The target is a peptidylprolyl isomerase from Opisthokonta.

Target sequence: MKLTYILLICAFVAASAASDPKVKIGIKKRVENCTRKAKGGDLVHVHYRGALQDGTEFDSSYSRGTPFSFTLGARQVIKGWDQGILGMCEGEQRKLTIPPELGYGASGAGGGKIPPNAVLVFDTELVKIEPRSGSEEL

Starting nanobody, numbered sequentially along the chain: QVQLQESGGGLVQPGGSLRLSCAASGSDFSRQYVGWYRQVPGKERELVATISTNGDTNFADSARGRFTISRGNAKNTVYLQMNNLKPEDTAVYYCWSEIPLMQGDQTWGQGTQVTVSS

Every structure and binding outcome here is a computed prediction, with no measurement behind it.

## Variant 1: N54F and I99R

N54F with I99R is predicted to leave the binder's hold on the target looser than that of the starting design. Beforehand, N54 in CDR2 only grazes the target's E57 and S63, and I99 in CDR3 grazes target F68. The variant cannot be placed reliably, so its contacts offer no explanation, and both mutations are dropped.

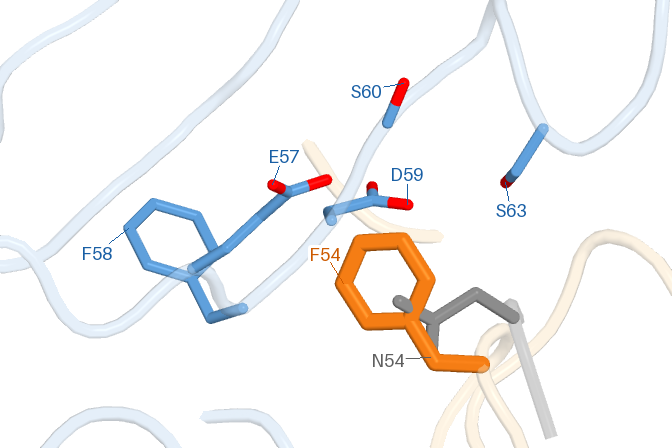
N54F near target E57, F58, D59, S60 and S63, with the old side chain gray, the new one orange and target residues blue. Each close-up shows one of several predicted models, with close polar atoms joined by dashes; the description keeps to bonds found in a majority of the models.

## Variant 2: T53H and E98Y

T53H with E98Y seems to hurt predicted binding badly. In the running best, T53 in CDR2 hydrogen-bonds to target D59 and R64, while E98 in CDR3 rests against target A109 and bonds to the backbone of G110. Larger rings may disturb these polar links, but the variant's position is uncertain and neither mutation can be singled out.

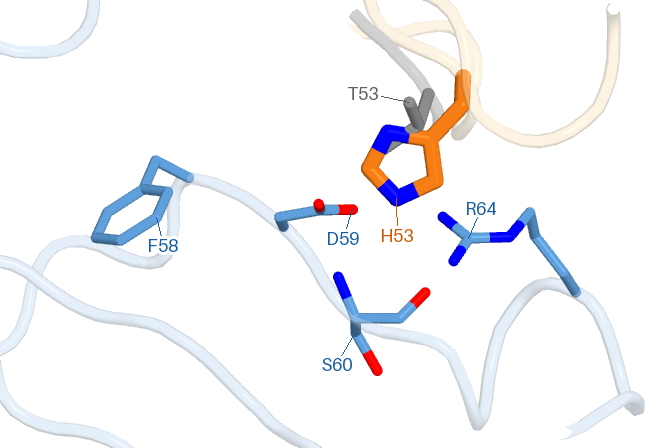
T53H near target F58, D59, S60 and R64, with the variant laid onto the earlier design's pose.

## Variant 3: S30R and N54L

Under S30R and N54L, predicted affinity rises sharply. Position 30 in CDR1 merely brushes target R64, whether as serine or arginine. At position 54, the asparagine's glancing contact gives way to a leucine lying against target E57, F58 and D59. Burying this nonpolar side chain is a plausible source of the gain, although it is not tested alone. Both mutations enter the running best.

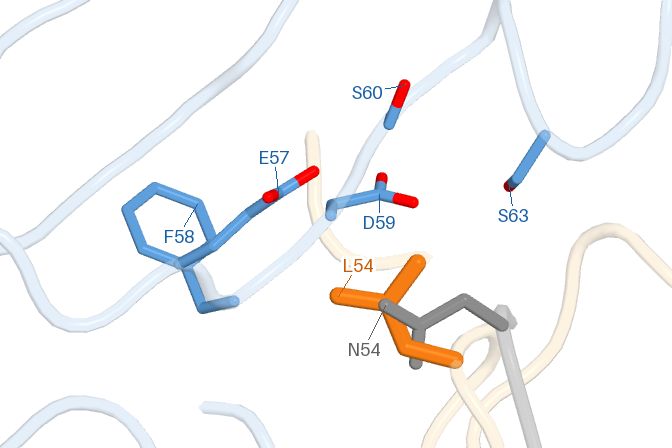
N54L beside target E57, F58, D59, S60 and S63.

## Variant 4: Y33H and P100E

Modelled binding after Y33H and P100E is far worse than that of the running best. Y33 in CDR1 had been hydrogen-bonded to the backbone of target F58 and seated against G110 and K113. The backbone of P100 in CDR3 had been bonded to target Y104. A smaller, more polar ring or the loss of proline's rigidity could be responsible, but no dependable pose emerges to settle it.

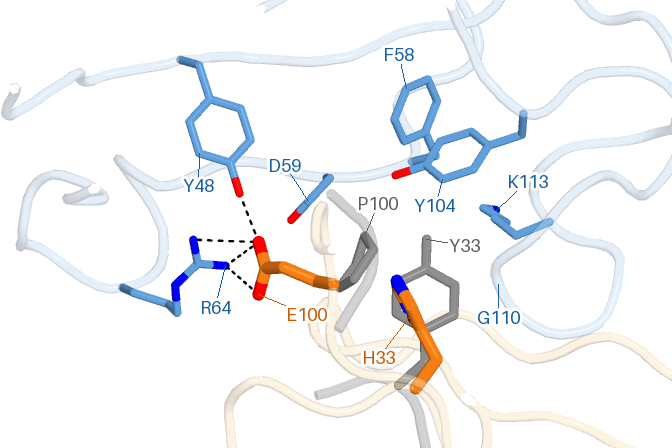
P100E and Y33H among target Y48, F58, D59, R64, Y104, G110 and K113.

## Variant 5: Y33M

Y33M underperforms the running best in predicted binding. Methionine still meets target G110 and K113, but it loses the tyrosine's hydrogen bond to the backbone of target F58. A flexible chain appears to be an incomplete substitute for a broad, rigid ring here, and tyrosine stays.

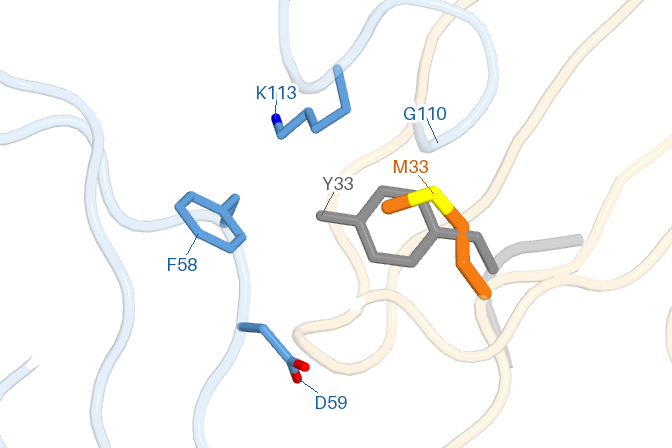
Y33M with target F58, D59, G110 and K113.

## Variant 6: R30I and R31P

R30I with R31P leaves the modelled hold much looser. R30 had only skimmed target R64, but its CDR1 neighbor R31 had lain against target R64 and F68. The binder now adopts a different pose, in which I30 makes a backbone-to-backbone hydrogen bond with target R75 and P31 has no lasting contact. Proline may reshape the loop as well as removing the arginine's long contact surface, though the two mutations are not separated.

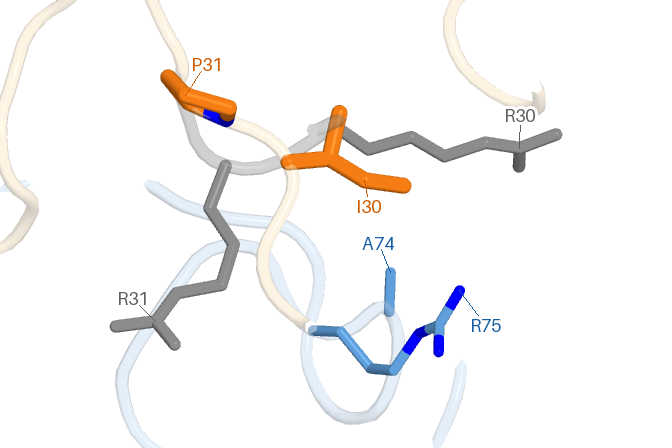
R30I and R31P near target A74 and R75, with the old binder laid onto the new pose.

## Variant 7: Y33F and D56F

Y33F with D56F appears to hurt computed binding. F33 gives up the tyrosine's hydrogen bond but lies against target F58, D59, G110 and K113. In CDR2, D56 had formed a salt bridge with target K113, whereas F56 scarcely reaches that lysine or target E57. The missing charge pair is a likely cost, although either mutation could contribute. The running best is unchanged.

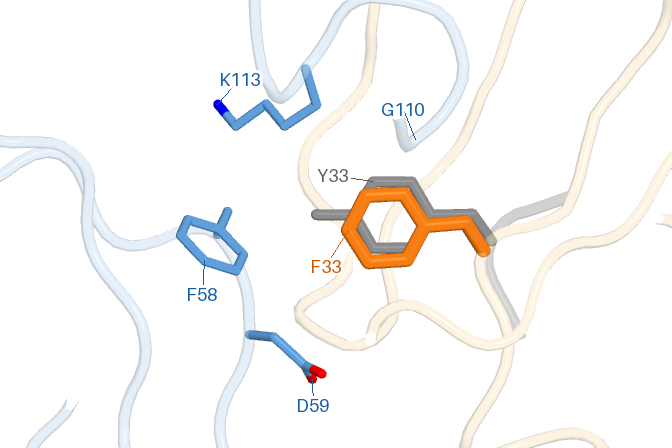
Y33F alongside target F58, D59, G110 and K113.

## Variant 8: Y33D

Under Y33D, expected affinity falls steeply. The ring that spanned target F58, G110 and K113 becomes a short carboxylate, and the binder no longer settles into a credible position. A nearby lysine is evidently not enough to make an acid welcome, probably because this site depends on the surface a ring covers.

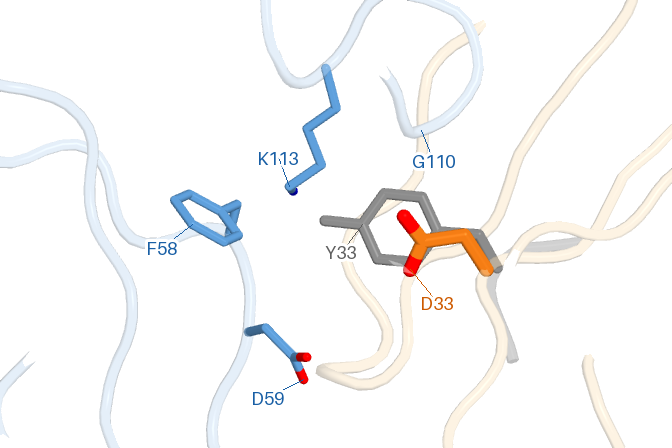
Y33D in the region of target F58, D59, G110 and K113.

## Variant 9: L54R and M102N

After L54R and M102N, predicted binding is much poorer than that of the running best. L54 had covered target E57, F58 and D59, and M102 in CDR3 had leaned on target F68. Both hydrophobic side chains become polar, which may weaken their packing despite the target acids near position 54. With the pose unresolved, this remains an inference about the pair.

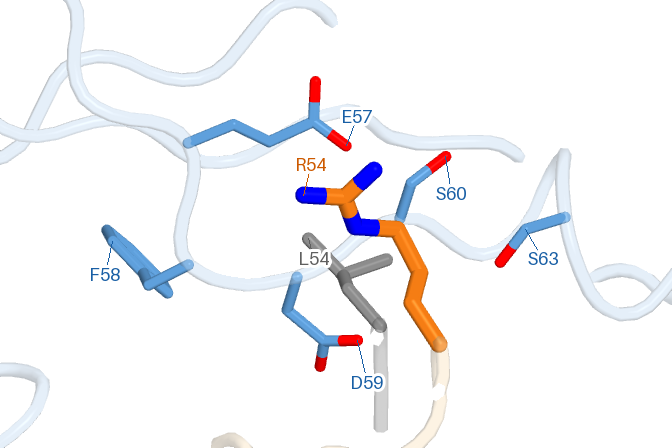
L54R near target E57, F58, D59, S60 and S63.

## Variant 10: Y33F and Q103V

Y33F with Q103V outperforms the running best in the prediction. F33 lacks the bond to the target F58 backbone but sits against target D59, G110 and K113. In CDR3, Q103 had touched target Y104, whereas V103 meets the hydrophobic target I78. Binder P100 also gains packing against target Y104, and the backbone of binder L101 gains a hydrogen bond to it.

The loop may be better seated, though neither mutation is isolated. The result does suggest that the hydroxyl at position 33 is dispensable in this setting. Both mutations are carried forward.

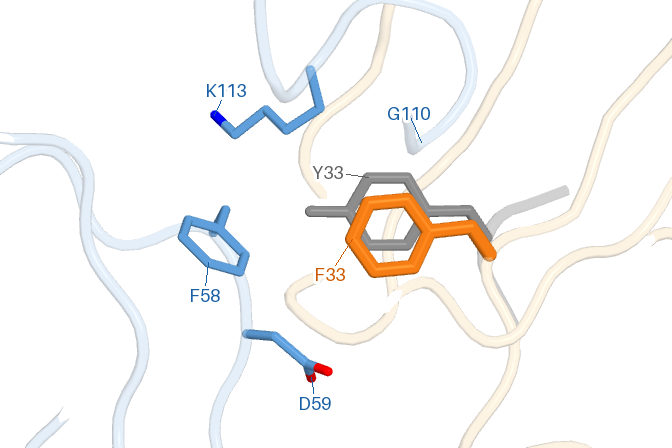
Y33F next to target F58, D59, G110 and K113.

## Variant 11: W96Y and L101F

W96Y with L101F loosens the predicted hold considerably. Both sit in CDR3, where W96 covers target G110 and G111. L101 fills a hydrophobic pocket of target Y48, F68, I78, W81 and F122, while its backbone bonds to the I78 backbone and to Y104. Phenylalanine may be too bulky for the pocket, or tyrosine too small to cover the glycines, but the model gives no trustworthy arrangement to check.

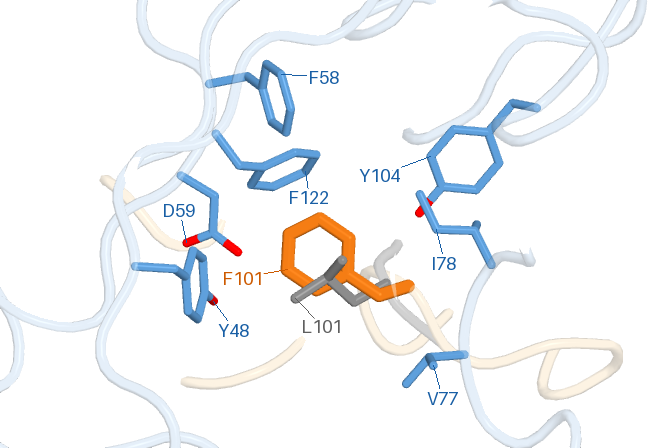
L101F among target Y48, F58, D59, V77, I78, Y104 and F122.

## Variant 12: D56W

D56W looks very damaging to modelled binding. Tryptophan rests against target K113, as the aspartate did, but cannot form its salt bridge. Elsewhere, binder P100 loses its packing with target Y104. As a lone mutation, this is good evidence that the position is better served by a negative charge than by aromatic bulk, consistent with the variant containing D56F.

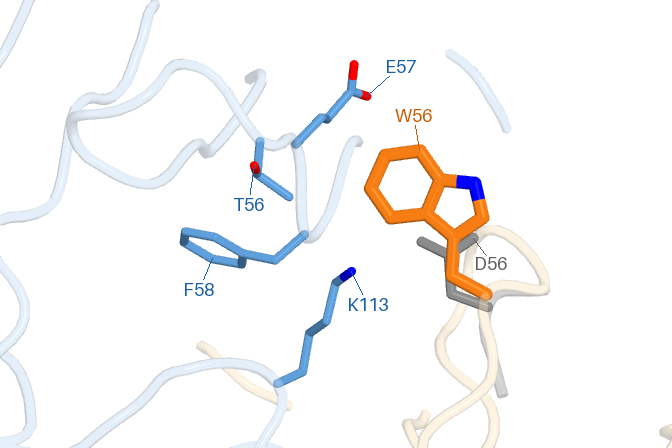
D56W beside target T56, E57, F58 and K113.

## Variant 13: E98W

Under E98W, computed affinity goes up. The glutamate's hydrogen bond to the backbone of target G110 is exchanged for an indole ring lying across target Y104, A109 and G110. Other contacts shift: binder F33 moves from target D59 to F58, binder P100 leaves target Y104 for D59, and binder R31 comes close to the like charge of target R64.

The broad new contact probably outweighs what is lost, and W98 joins the running best. The earlier loss with E98Y may therefore reflect its partner T53H, or a poorer fit of tyrosine.

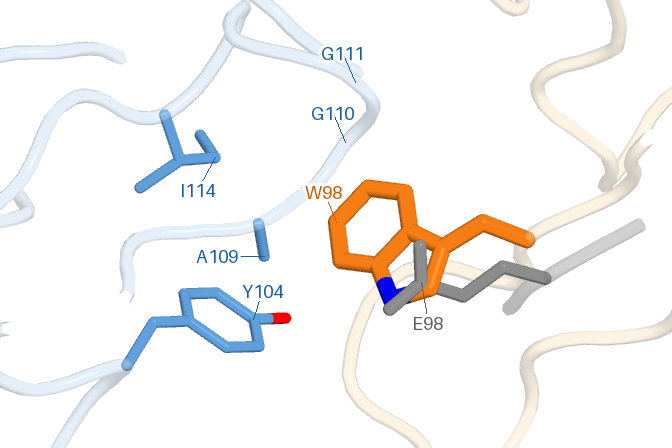
E98W with target Y104, A109, G110, G111 and I114.

## Variant 14: R31E and N58D

Binding after R31E and N58D is predicted to be far weaker than that of the running best. E31 keeps the arginine's contacts with target R64 and F68 and removes the like-charge pairing. In CDR2, binder D58 forms a salt bridge with target K113, where N58 had bonded to the backbone of target G111. Binder F33 loses touch with target G110.

The charges look more favorable, so they do not explain the drop. The lost contacts with the target's glycine-rich loop may matter more.

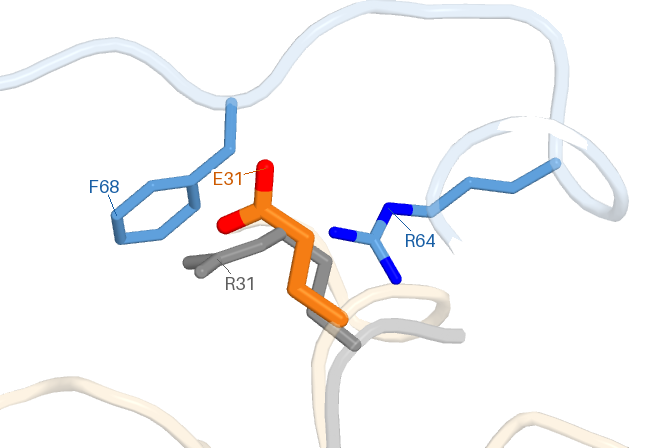
R31E beside target R64 and F68.

## Variant 15: D56Y and L101R

D56Y with L101R falls far short of the running best in expected binding. The pair removes the acid that bridges to target K113 and puts a positive charge where leucine had occupied the target's aromatic pocket. Either could be costly, since burying an unpaired charge is generally unfavorable. No reliable pose is found, and the loss cannot be apportioned.

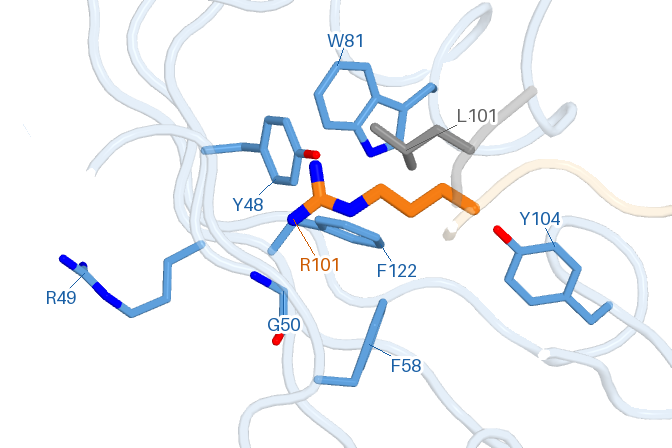
L101R among target Y48, R49, G50, F58, W81, Y104 and F122, with the variant laid onto the earlier design's pose.

## Variant 16: S52D and L101M

S52D with L101M leaves the computed hold looser. S52 in CDR2 had hardly met target F58, and D52 gains a salt bridge with target K113. M101 preserves the backbone hydrogen bonds and the contacts with the pocket's aromatic residues, but no longer packs against target I78. Leucine's branched shape may fit better, or another acid may be unhelpful near binder D56. Neither mutation is kept.

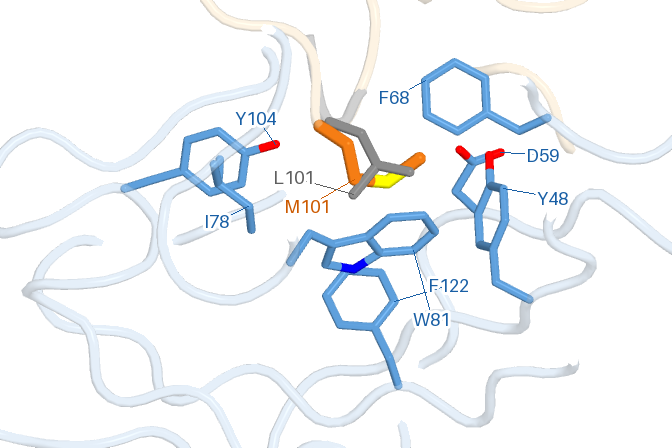
L101M among target Y48, D59, F68, I78, W81, Y104 and F122.

## Variant 17: F33I

F33I seems to hurt predicted binding severely. Phenylalanine had sat against target F58, G110 and K113, whereas isoleucine makes only faint contact with F58 and K113. Binder L47, in the framework, loses target G111, and binder L54 loses target F58 and D59. A new contact between binder W98 and target I114 does not compensate. Hydrophobicity alone appears insufficient at position 33, where the ring may also help seat its neighbors.

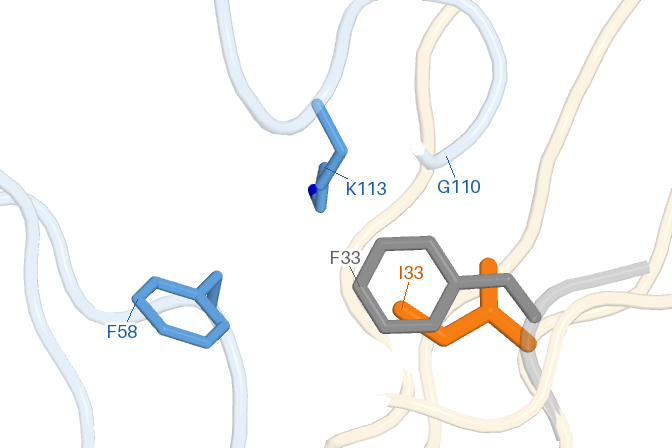
F33I with target F58, G110 and K113.

## What the target favors

The best design overall is variant 13, which carries S30R, Y33F, N54L, E98W and Q103V. It is predicted to bind far better than the starting design, with a confidently modelled interface.

Final sequence: QVQLQESGGGLVQPGGSLRLSCAASGSDFRRQFVGWYRQVPGKERELVATISTLGDTNFADSARGRFTISRGNAKNTVYLQMNNLKPEDTAVYYCWSWIPLMVGDQTWGQGTQVTVSS

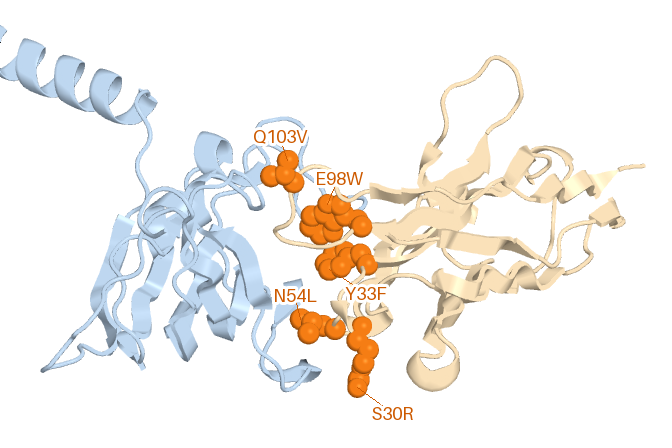
The whole final complex, with the target pale blue, the binder pale orange and side chains that differ from the start as orange spheres.

The predictions favor leucine at binder position 101, filling the pocket of target Y48, F68, I78, W81 and F122 and anchored by backbone hydrogen bonds. Nearby, binder M102 meets target F68, and V103 ends up against target Q76 and V77. Binder W96 and W98 lay broad rings over the target's A109 to G111 stretch, with W98 also reaching Y104. Position 33 does best with phenylalanine or tyrosine beside target F58, G110 and K113.

Around this core, the models favor binder L54 against target E57 to D59 and an aspartate at binder position 56 paired with target K113. The best design also retains binder T53 bonded to target D59, N58 bonded to the target G111 backbone, and R31 against target R64 and F68. These, like L54 and L101, are changed only in pairs, so their individual importance is less certain.

The predictions argue against aliphatic or acidic side chains at position 33, aromatic replacements for D56, and bulk or charge in the L101 pocket. They also discourage adding acids merely because a target lysine or arginine is close, since the variants that gain a salt bridge to K113 are still predicted to bind less well.